# Editing an antibody against a bacterial cytoplasmic protein

The starting design is an antibody Fv whose heavy chain (HC) and light chain (LC) both rest against the target, a cytoplasmic protein from bacteria. Every structure and binding effect here is computed, not measured.

Target sequence: MPDYIDAHEFSSNHKEQLSKDKICGCFYCLKIYNPNEIEEWIKDINGTAICPYCGIDSVIGESSGYSITVEFLSKMKKYWF

Starting design: VH: EVQLVESGGGLVQPGGSLRLSCAASGFTLRFYRMDWVRQAPGKGLEWVADVITVNDKIIYNQRFKGRFTLSVDRSKNTLYLQMNSLRAEDTAVYYCARSYIFLKYLYYWGQGTLVTVSS VL: DIQMTQSPSSLSASVGDRVTITCKASQDVYFLLAWYQQKPGKAPKLLIYSAKYLATGVPSRFSGSGSGTDFTLTISSLQPEDFATYYCQQLLKSPYTFGQGTKVEIK

Numbering is sequential along each chain, and residues without an HC or LC label belong to the target.

In CDR-H3, HC Ile101, Phe102 and Leu103 each make a backbone hydrogen bond to Asp57, while HC Tyr100 lies against Ile42 and Asp57. HC Phe31 meets Gly55, and HC Val54 meets Tyr28. LC Tyr30, Phe31 and Leu32 cover the target's N-terminal stretch and Trp80, and LC Tyr49 hydrogen-bonds to Asn13.

Each new design is compared with the baseline, the best design so far.

## HC Phe31Gly

Does HC Phe31Gly bind less well than the baseline? No, it is predicted to bind about as well, so the baseline stays.

Removing this CDR-H1 ring leaves Gly55 almost uncovered, but HC Arg30 gains a hydrogen bond to the Cys54 backbone and HC Phe102 reaches Ser58. The ring seems dispensable.

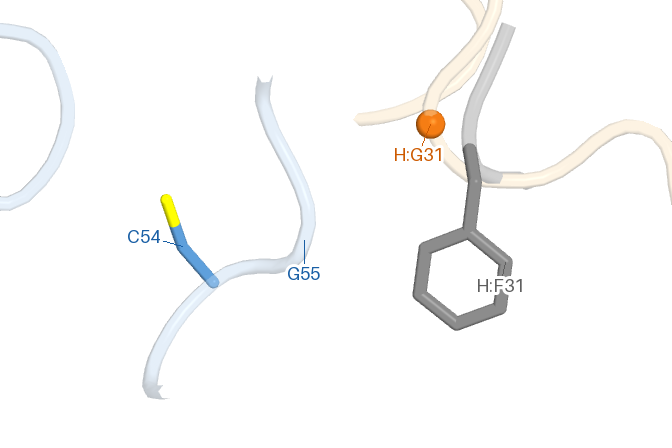
HC Phe31Gly beside Cys54 and Gly55, with the old side chain in gray, the new in orange and target residues in blue. These views use one predicted model apiece and draw its polar contacts as dashes; a bond that most other predictions lack is treated as absent in the text.

## HC Tyr100Lys and LC Phe31His

What happens to binding with HC Tyr100Lys and LC Phe31His? Predicted binding decreases.

The original rings rest on Ile42 and Asp57 (HC Tyr100) and on His8 and Glu9 (LC Phe31). The edited antibody cannot be placed reliably, so there are no new contacts to inspect, and either edit could be responsible.

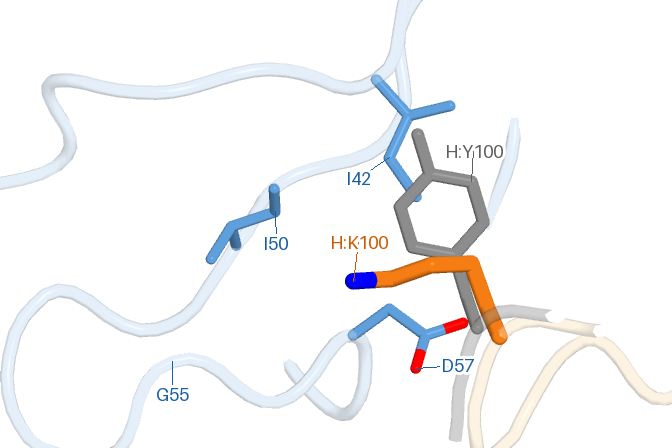
HC Tyr100Lys with Ile42, Gly55 and Asp57.

## HC Phe102Ser and LC Leu54Glu

Is HC Phe102Ser with LC Leu54Glu an upgrade? Yes, it is a predicted upgrade, and it becomes the baseline.

HC Phe102 lay among His8, Phe27, Asp57 and Trp80. Serine gives up the aromatic packing, keeps the backbone bond to Asp57 and adds a hydrogen bond to His8. A small hydroxyl may suit these polar neighbors. LC position 54 only grazes Ile45 before and after, while LC Tyr49 gains a bond to Asp44. The two edits' contributions cannot be separated.

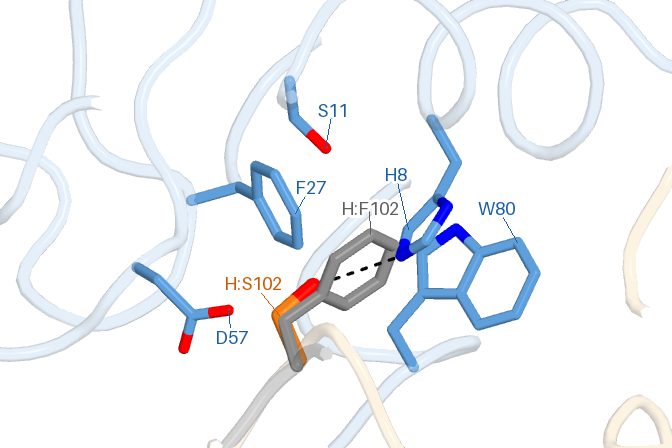
HC Phe102Ser among His8, Phe27, Asp57 and Trp80.

## HC Tyr100Ile

Is binding enhanced by HC Tyr100Ile? No, it is predicted to be greatly diminished.

The tyrosine spans Ile42 and Asp57, and with isoleucine no dependable complex emerges. This single edit suggests that hydrophobicity is not enough: the site probably needs the ring's flat shape, its reach or its hydroxyl.

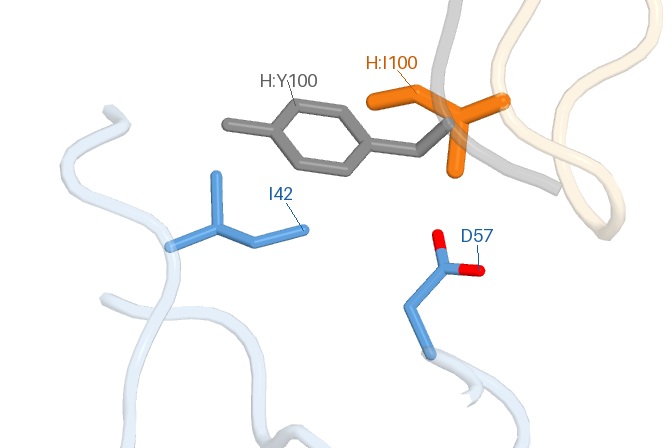
HC Tyr100Ile next to Ile42 and Asp57.

## HC Ile101Leu and HC Leu103Trp

Does HC Ile101Leu with HC Leu103Trp bind less well than the baseline? Yes, less well, according to the prediction.

HC Leu101 preserves isoleucine's contacts with Ile56, Phe81 and Asp57. HC Trp103 still meets Ser12 and now reaches His8, but loses the backbone bond to Asp57, and LC Tyr49 lets go of Asp44. The bulky indole may displace the loop, although neither edit is tested alone.

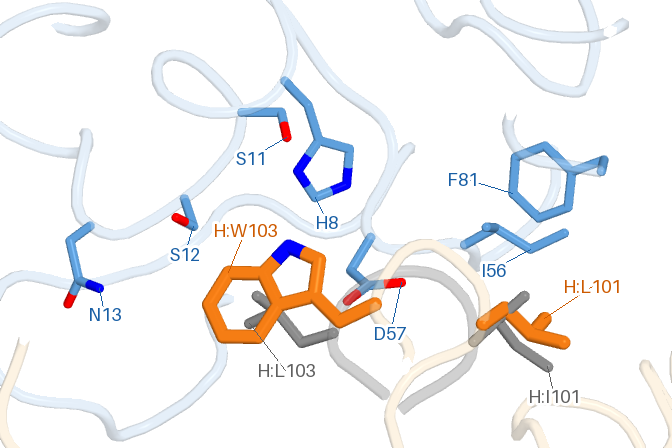
HC Leu103Trp and HC Ile101Leu with His8, Ser12, Ile56, Asp57 and Phe81.

## HC Asn55Phe and LC Glu54Met

What do HC Asn55Phe and LC Glu54Met do to binding? It is expected to decrease.

Both original residues only skim the target. HC Phe55 now covers Tyr28 and Ile56, and LC Met54 covers Ile45. However, HC Val54 and LC Tyr53 lose their hold on those same residues, so the larger hydrophobic side chains appear merely to take over from their neighbors.

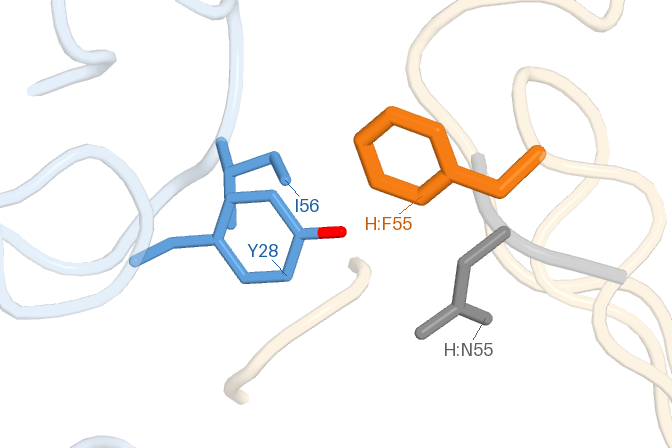
HC Asn55Phe near Tyr28 and Ile56.

## HC Asn55Tyr and HC Leu103Asn

Is HC Asn55Tyr with HC Leu103Asn an upgrade? No, it is a computed downgrade.

HC Tyr55 settles on Tyr28, and again HC Val54 loses Tyr28 and Ile56. HC Asn103 keeps the backbone bond to Asp57 but not leucine's packing against Ser12, and the bond from LC Tyr49 to Asp44 disappears. Either edit could carry the cost.

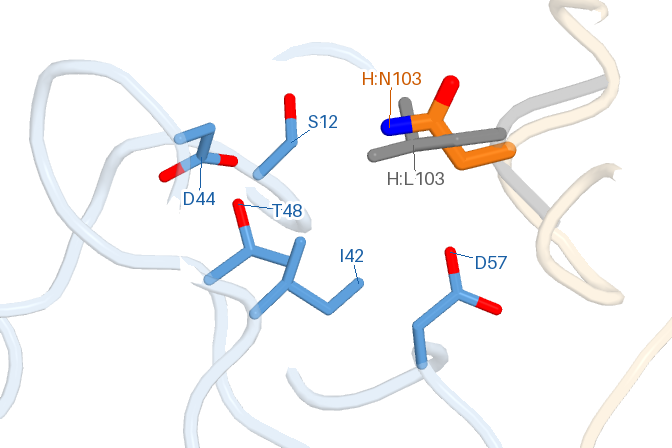
HC Leu103Asn with Ser12, Asp44 and Asp57.

## HC Asn55Phe and LC Tyr30Phe

Is binding enhanced by HC Asn55Phe with LC Tyr30Phe? No, it is diminished in the model.

LC Phe30 sits on Met1 and Ile5 just as tyrosine did. HC Phe55 once more takes Tyr28 and Ile56 from HC Val54. Every design with a ring at HC position 55 shows this displacement and fares worse, which implicates the ring without isolating it.

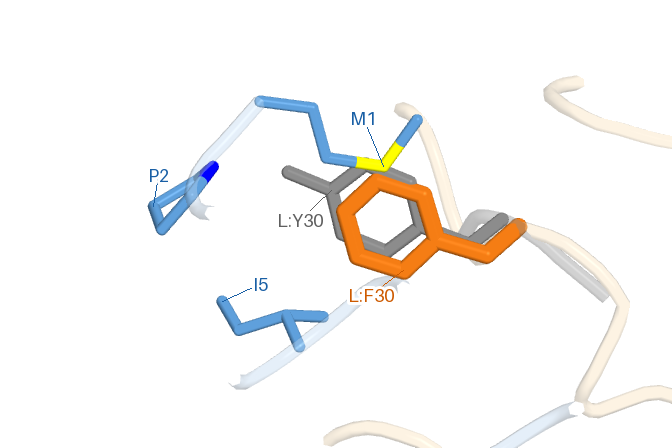
LC Tyr30Phe against Met1, Pro2 and Ile5.

## LC Tyr53Ile

Does LC Tyr53Ile bind less well than the baseline? No, predicted binding is about the same, and the edit is not carried forward.

Isoleucine largely withdraws from Asn13 and Ile45, where this CDR-L2 tyrosine rested. Elsewhere, LC Phe31 reaches Met1 and LC Leu92 makes a backbone bond to Tyr79. Either such gains compensate or the ring contributes little.

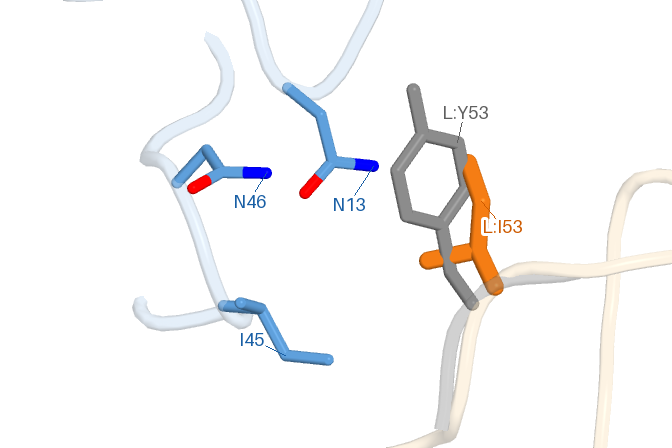
LC Tyr53Ile beside Asn13, Ile45 and Asn46.

## HC Leu103Trp and LC Tyr49Phe

What happens with HC Leu103Trp and LC Tyr49Phe? Predicted binding decreases sharply.

HC Trp103 again gains His8 and loses the backbone bond to Asp57. At LC framework position 49, removing the hydroxyl eliminates the hydrogen bonds to Asn13 and Asp44, and LC Tyr53 also slips off the target. The drop is larger than in the earlier tryptophan design, hinting that the hydroxyl matters, though that design also had a different edit.

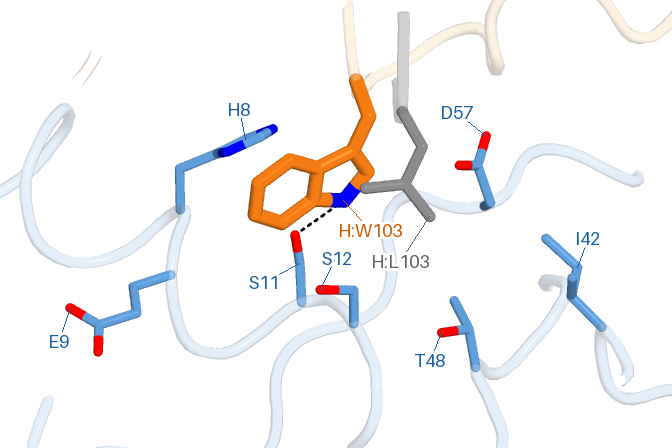
HC Leu103Trp among His8, Ser12 and Asp57.

## HC Tyr100Glu and HC Ser102Phe

Is HC Tyr100Glu with HC Ser102Phe an upgrade? No, it is predicted to be a major downgrade.

The pair removes the ring over Ile42 and the hydroxyl near His8, and no trustworthy binding arrangement results. The starting design accommodated HC Phe102, so glutamate is the likelier cause. It would also put a negative charge near Asp57.

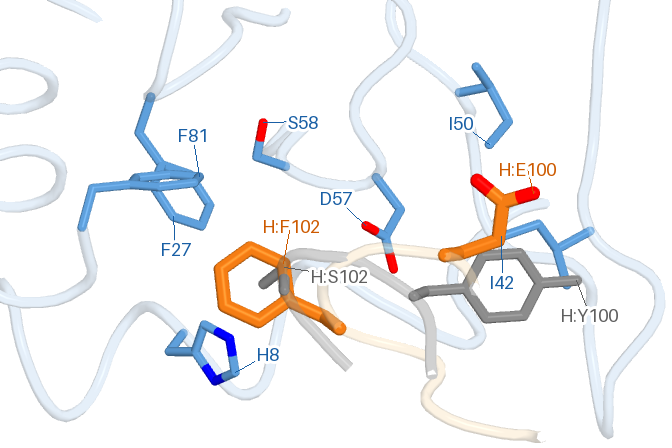
HC Ser102Phe and HC Tyr100Glu with His8, Phe27, Ile42 and Asp57.

## HC Ser102Lys

Is binding enhanced by HC Ser102Lys? No, the computed binding is far weaker.

Serine hydrogen-bonds to His8 and Asp57, whereas the lysine design finds no convincing position on the target. Size alone is an unlikely reason, since phenylalanine fitted here. A long, charged side chain may be hard to bury, even beside an aspartate.

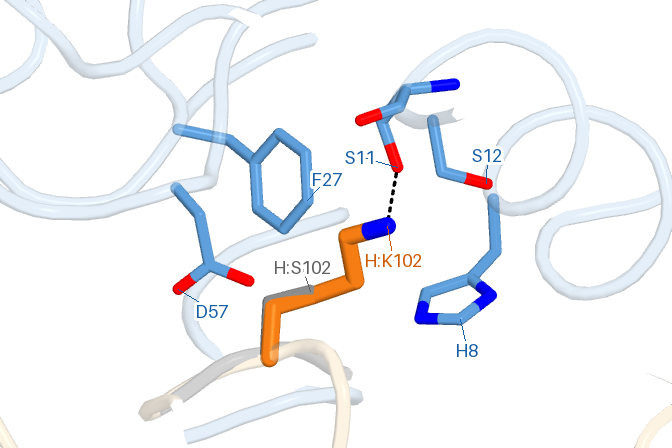
HC Ser102Lys near His8, Phe27 and Asp57.

## HC Tyr100Ile and LC Leu92Ser

Does HC Tyr100Ile with LC Leu92Ser bind less well than the baseline? Yes, it is predicted to bind much less well.

LC Leu92 only brushes Tyr79 in the baseline, while HC Tyr100 covers Ile42 and Asp57. The edited complex is too uncertain to interpret. HC Tyr100Ile did the same alone, so this says little about the serine.

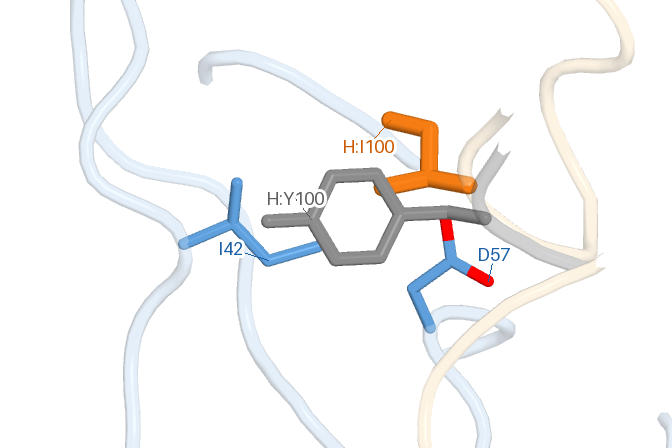
HC Tyr100Ile with Ile42 and Asp57.

## HC Ile52Gln

What does HC Ile52Gln do to binding? Predicted binding increases greatly, making this the new baseline.

The CDR-H2 isoleucine had no consistent contact with the target. Glutamine lies against Phe81, the last residue of the target sequence, and hydrogen-bonds to its backbone. HC Asn55 also gains a bond to Tyr28, and HC Ser102 reaches Phe81. The longer, polar side chain probably supplies a partner for the backbone that isoleucine could not.

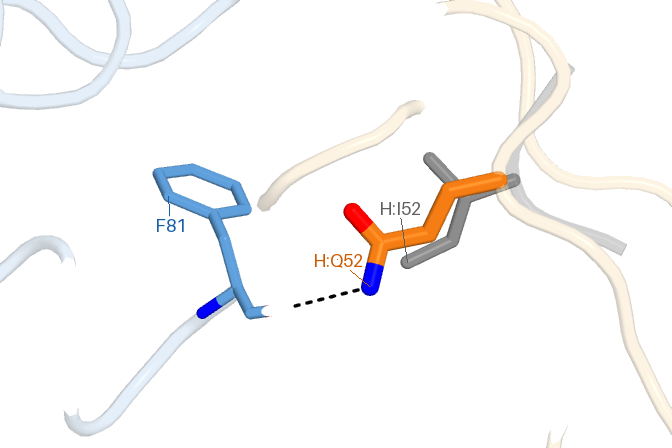
HC Ile52Gln beside Phe81.

## HC Gln52Arg and HC Lys57Arg

Is HC Gln52Arg with HC Lys57Arg an upgrade? No, the prediction is a steep downgrade.

In the baseline, both residues touch Phe81 and hydrogen-bond to its backbone. With two arginines, the antibody cannot be positioned with confidence. Their bulky, charged ends may crowd the site or repel each other, but one edit alone might be responsible.

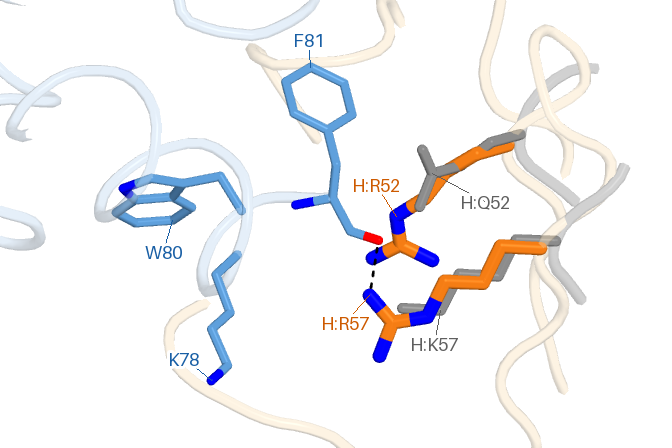
HC Gln52Arg and HC Lys57Arg with Lys78, Trp80 and Phe81.

## HC Phe31Asn and HC Tyr107Phe

Is binding enhanced by HC Phe31Asn with HC Tyr107Phe? Yes, it is predicted to be enhanced, and both edits are kept.

HC Asn31 holds the contact with Gly55 and adds Ile56. As with glycine, the ring appears unnecessary. HC position 107 has no lasting target contact before or after, and HC Lys57 loses its packing on Phe81 while keeping the hydrogen bond. These contacts do not fully explain the gain or assign it to one edit.

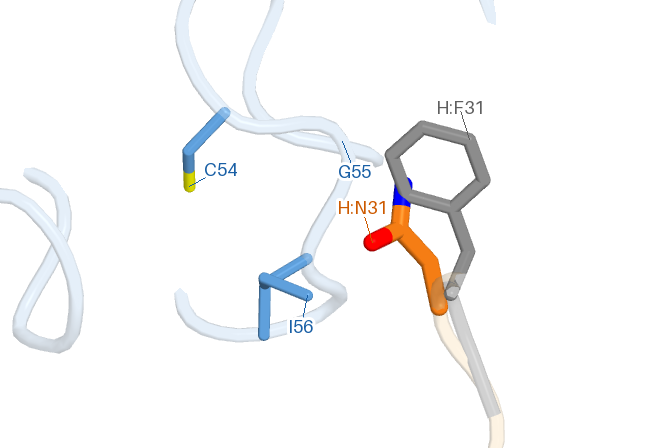
HC Phe31Asn near Cys54, Gly55 and Ile56.

## The resulting design

The best design overall carries HC Phe31Asn, Ile52Gln, Phe102Ser and Tyr107Phe, plus LC Leu54Glu. It is predicted to bind far better than the starting design, with a confidently modelled interface.

Final sequence: VH: EVQLVESGGGLVQPGGSLRLSCAASGFTLRNYRMDWVRQAPGKGLEWVADVQTVNDKIIYNQRFKGRFTLSVDRSKNTLYLQMNSLRAEDTAVYYCARSYISLKYLFYWGQGTLVTVSS VL: DIQMTQSPSSLSASVGDRVTITCKASQDVYFLLAWYQQKPGKAPKLLIYSAKYEATGVPSRFSGSGSGTDFTLTISSLQPEDFATYYCQQLLKSPYTFGQGTKVEIK

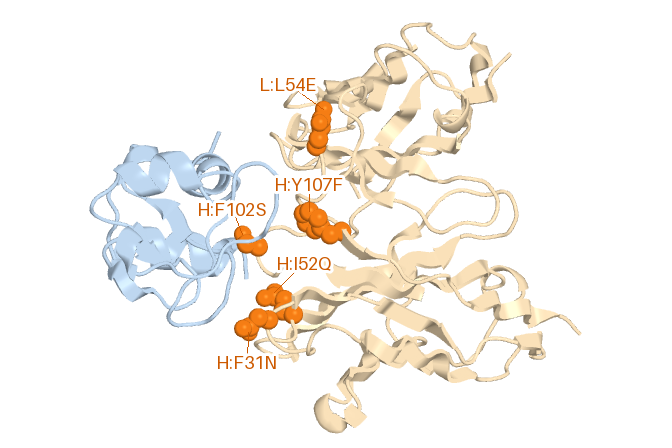
The whole final complex, with the target in pale blue, the binder in pale orange and side chains that differ from the start as orange spheres.

## What this target wants from a binder

The predictions favor a CDR-H3 whose backbone grips Asp57 through HC positions 101 to 103. They favor tyrosine at HC 100 over Ile42, isoleucine at HC 101 against Ile56 and Phe81, and leucine at HC 103 against Ser12. At HC 102, a small serine bonding to His8 is part of an improved design.

Around that core, they favor well-placed hydrogen bonds: HC Gln52 and Lys57 to the Phe81 backbone, HC Asn55 to Tyr28, and LC Tyr49 to Asn13 and Asp44. Glutamine at HC 52 is the clearest single gain. Hydrophobic cover comes from HC Val54 and LC Tyr30, Phe31 and Leu32, while the rings at HC 31 and LC 53 look optional.

The predictions argue most directly against isoleucine at HC 100 and lysine at HC 102. Paired edits also caution against charges at HC 100, rings at HC 55, tryptophan or asparagine at HC 103, two arginines beside Phe81, and removing the LC Tyr49 hydroxyl. A larger side chain is not favored when its new contacts come at the expense of existing ones.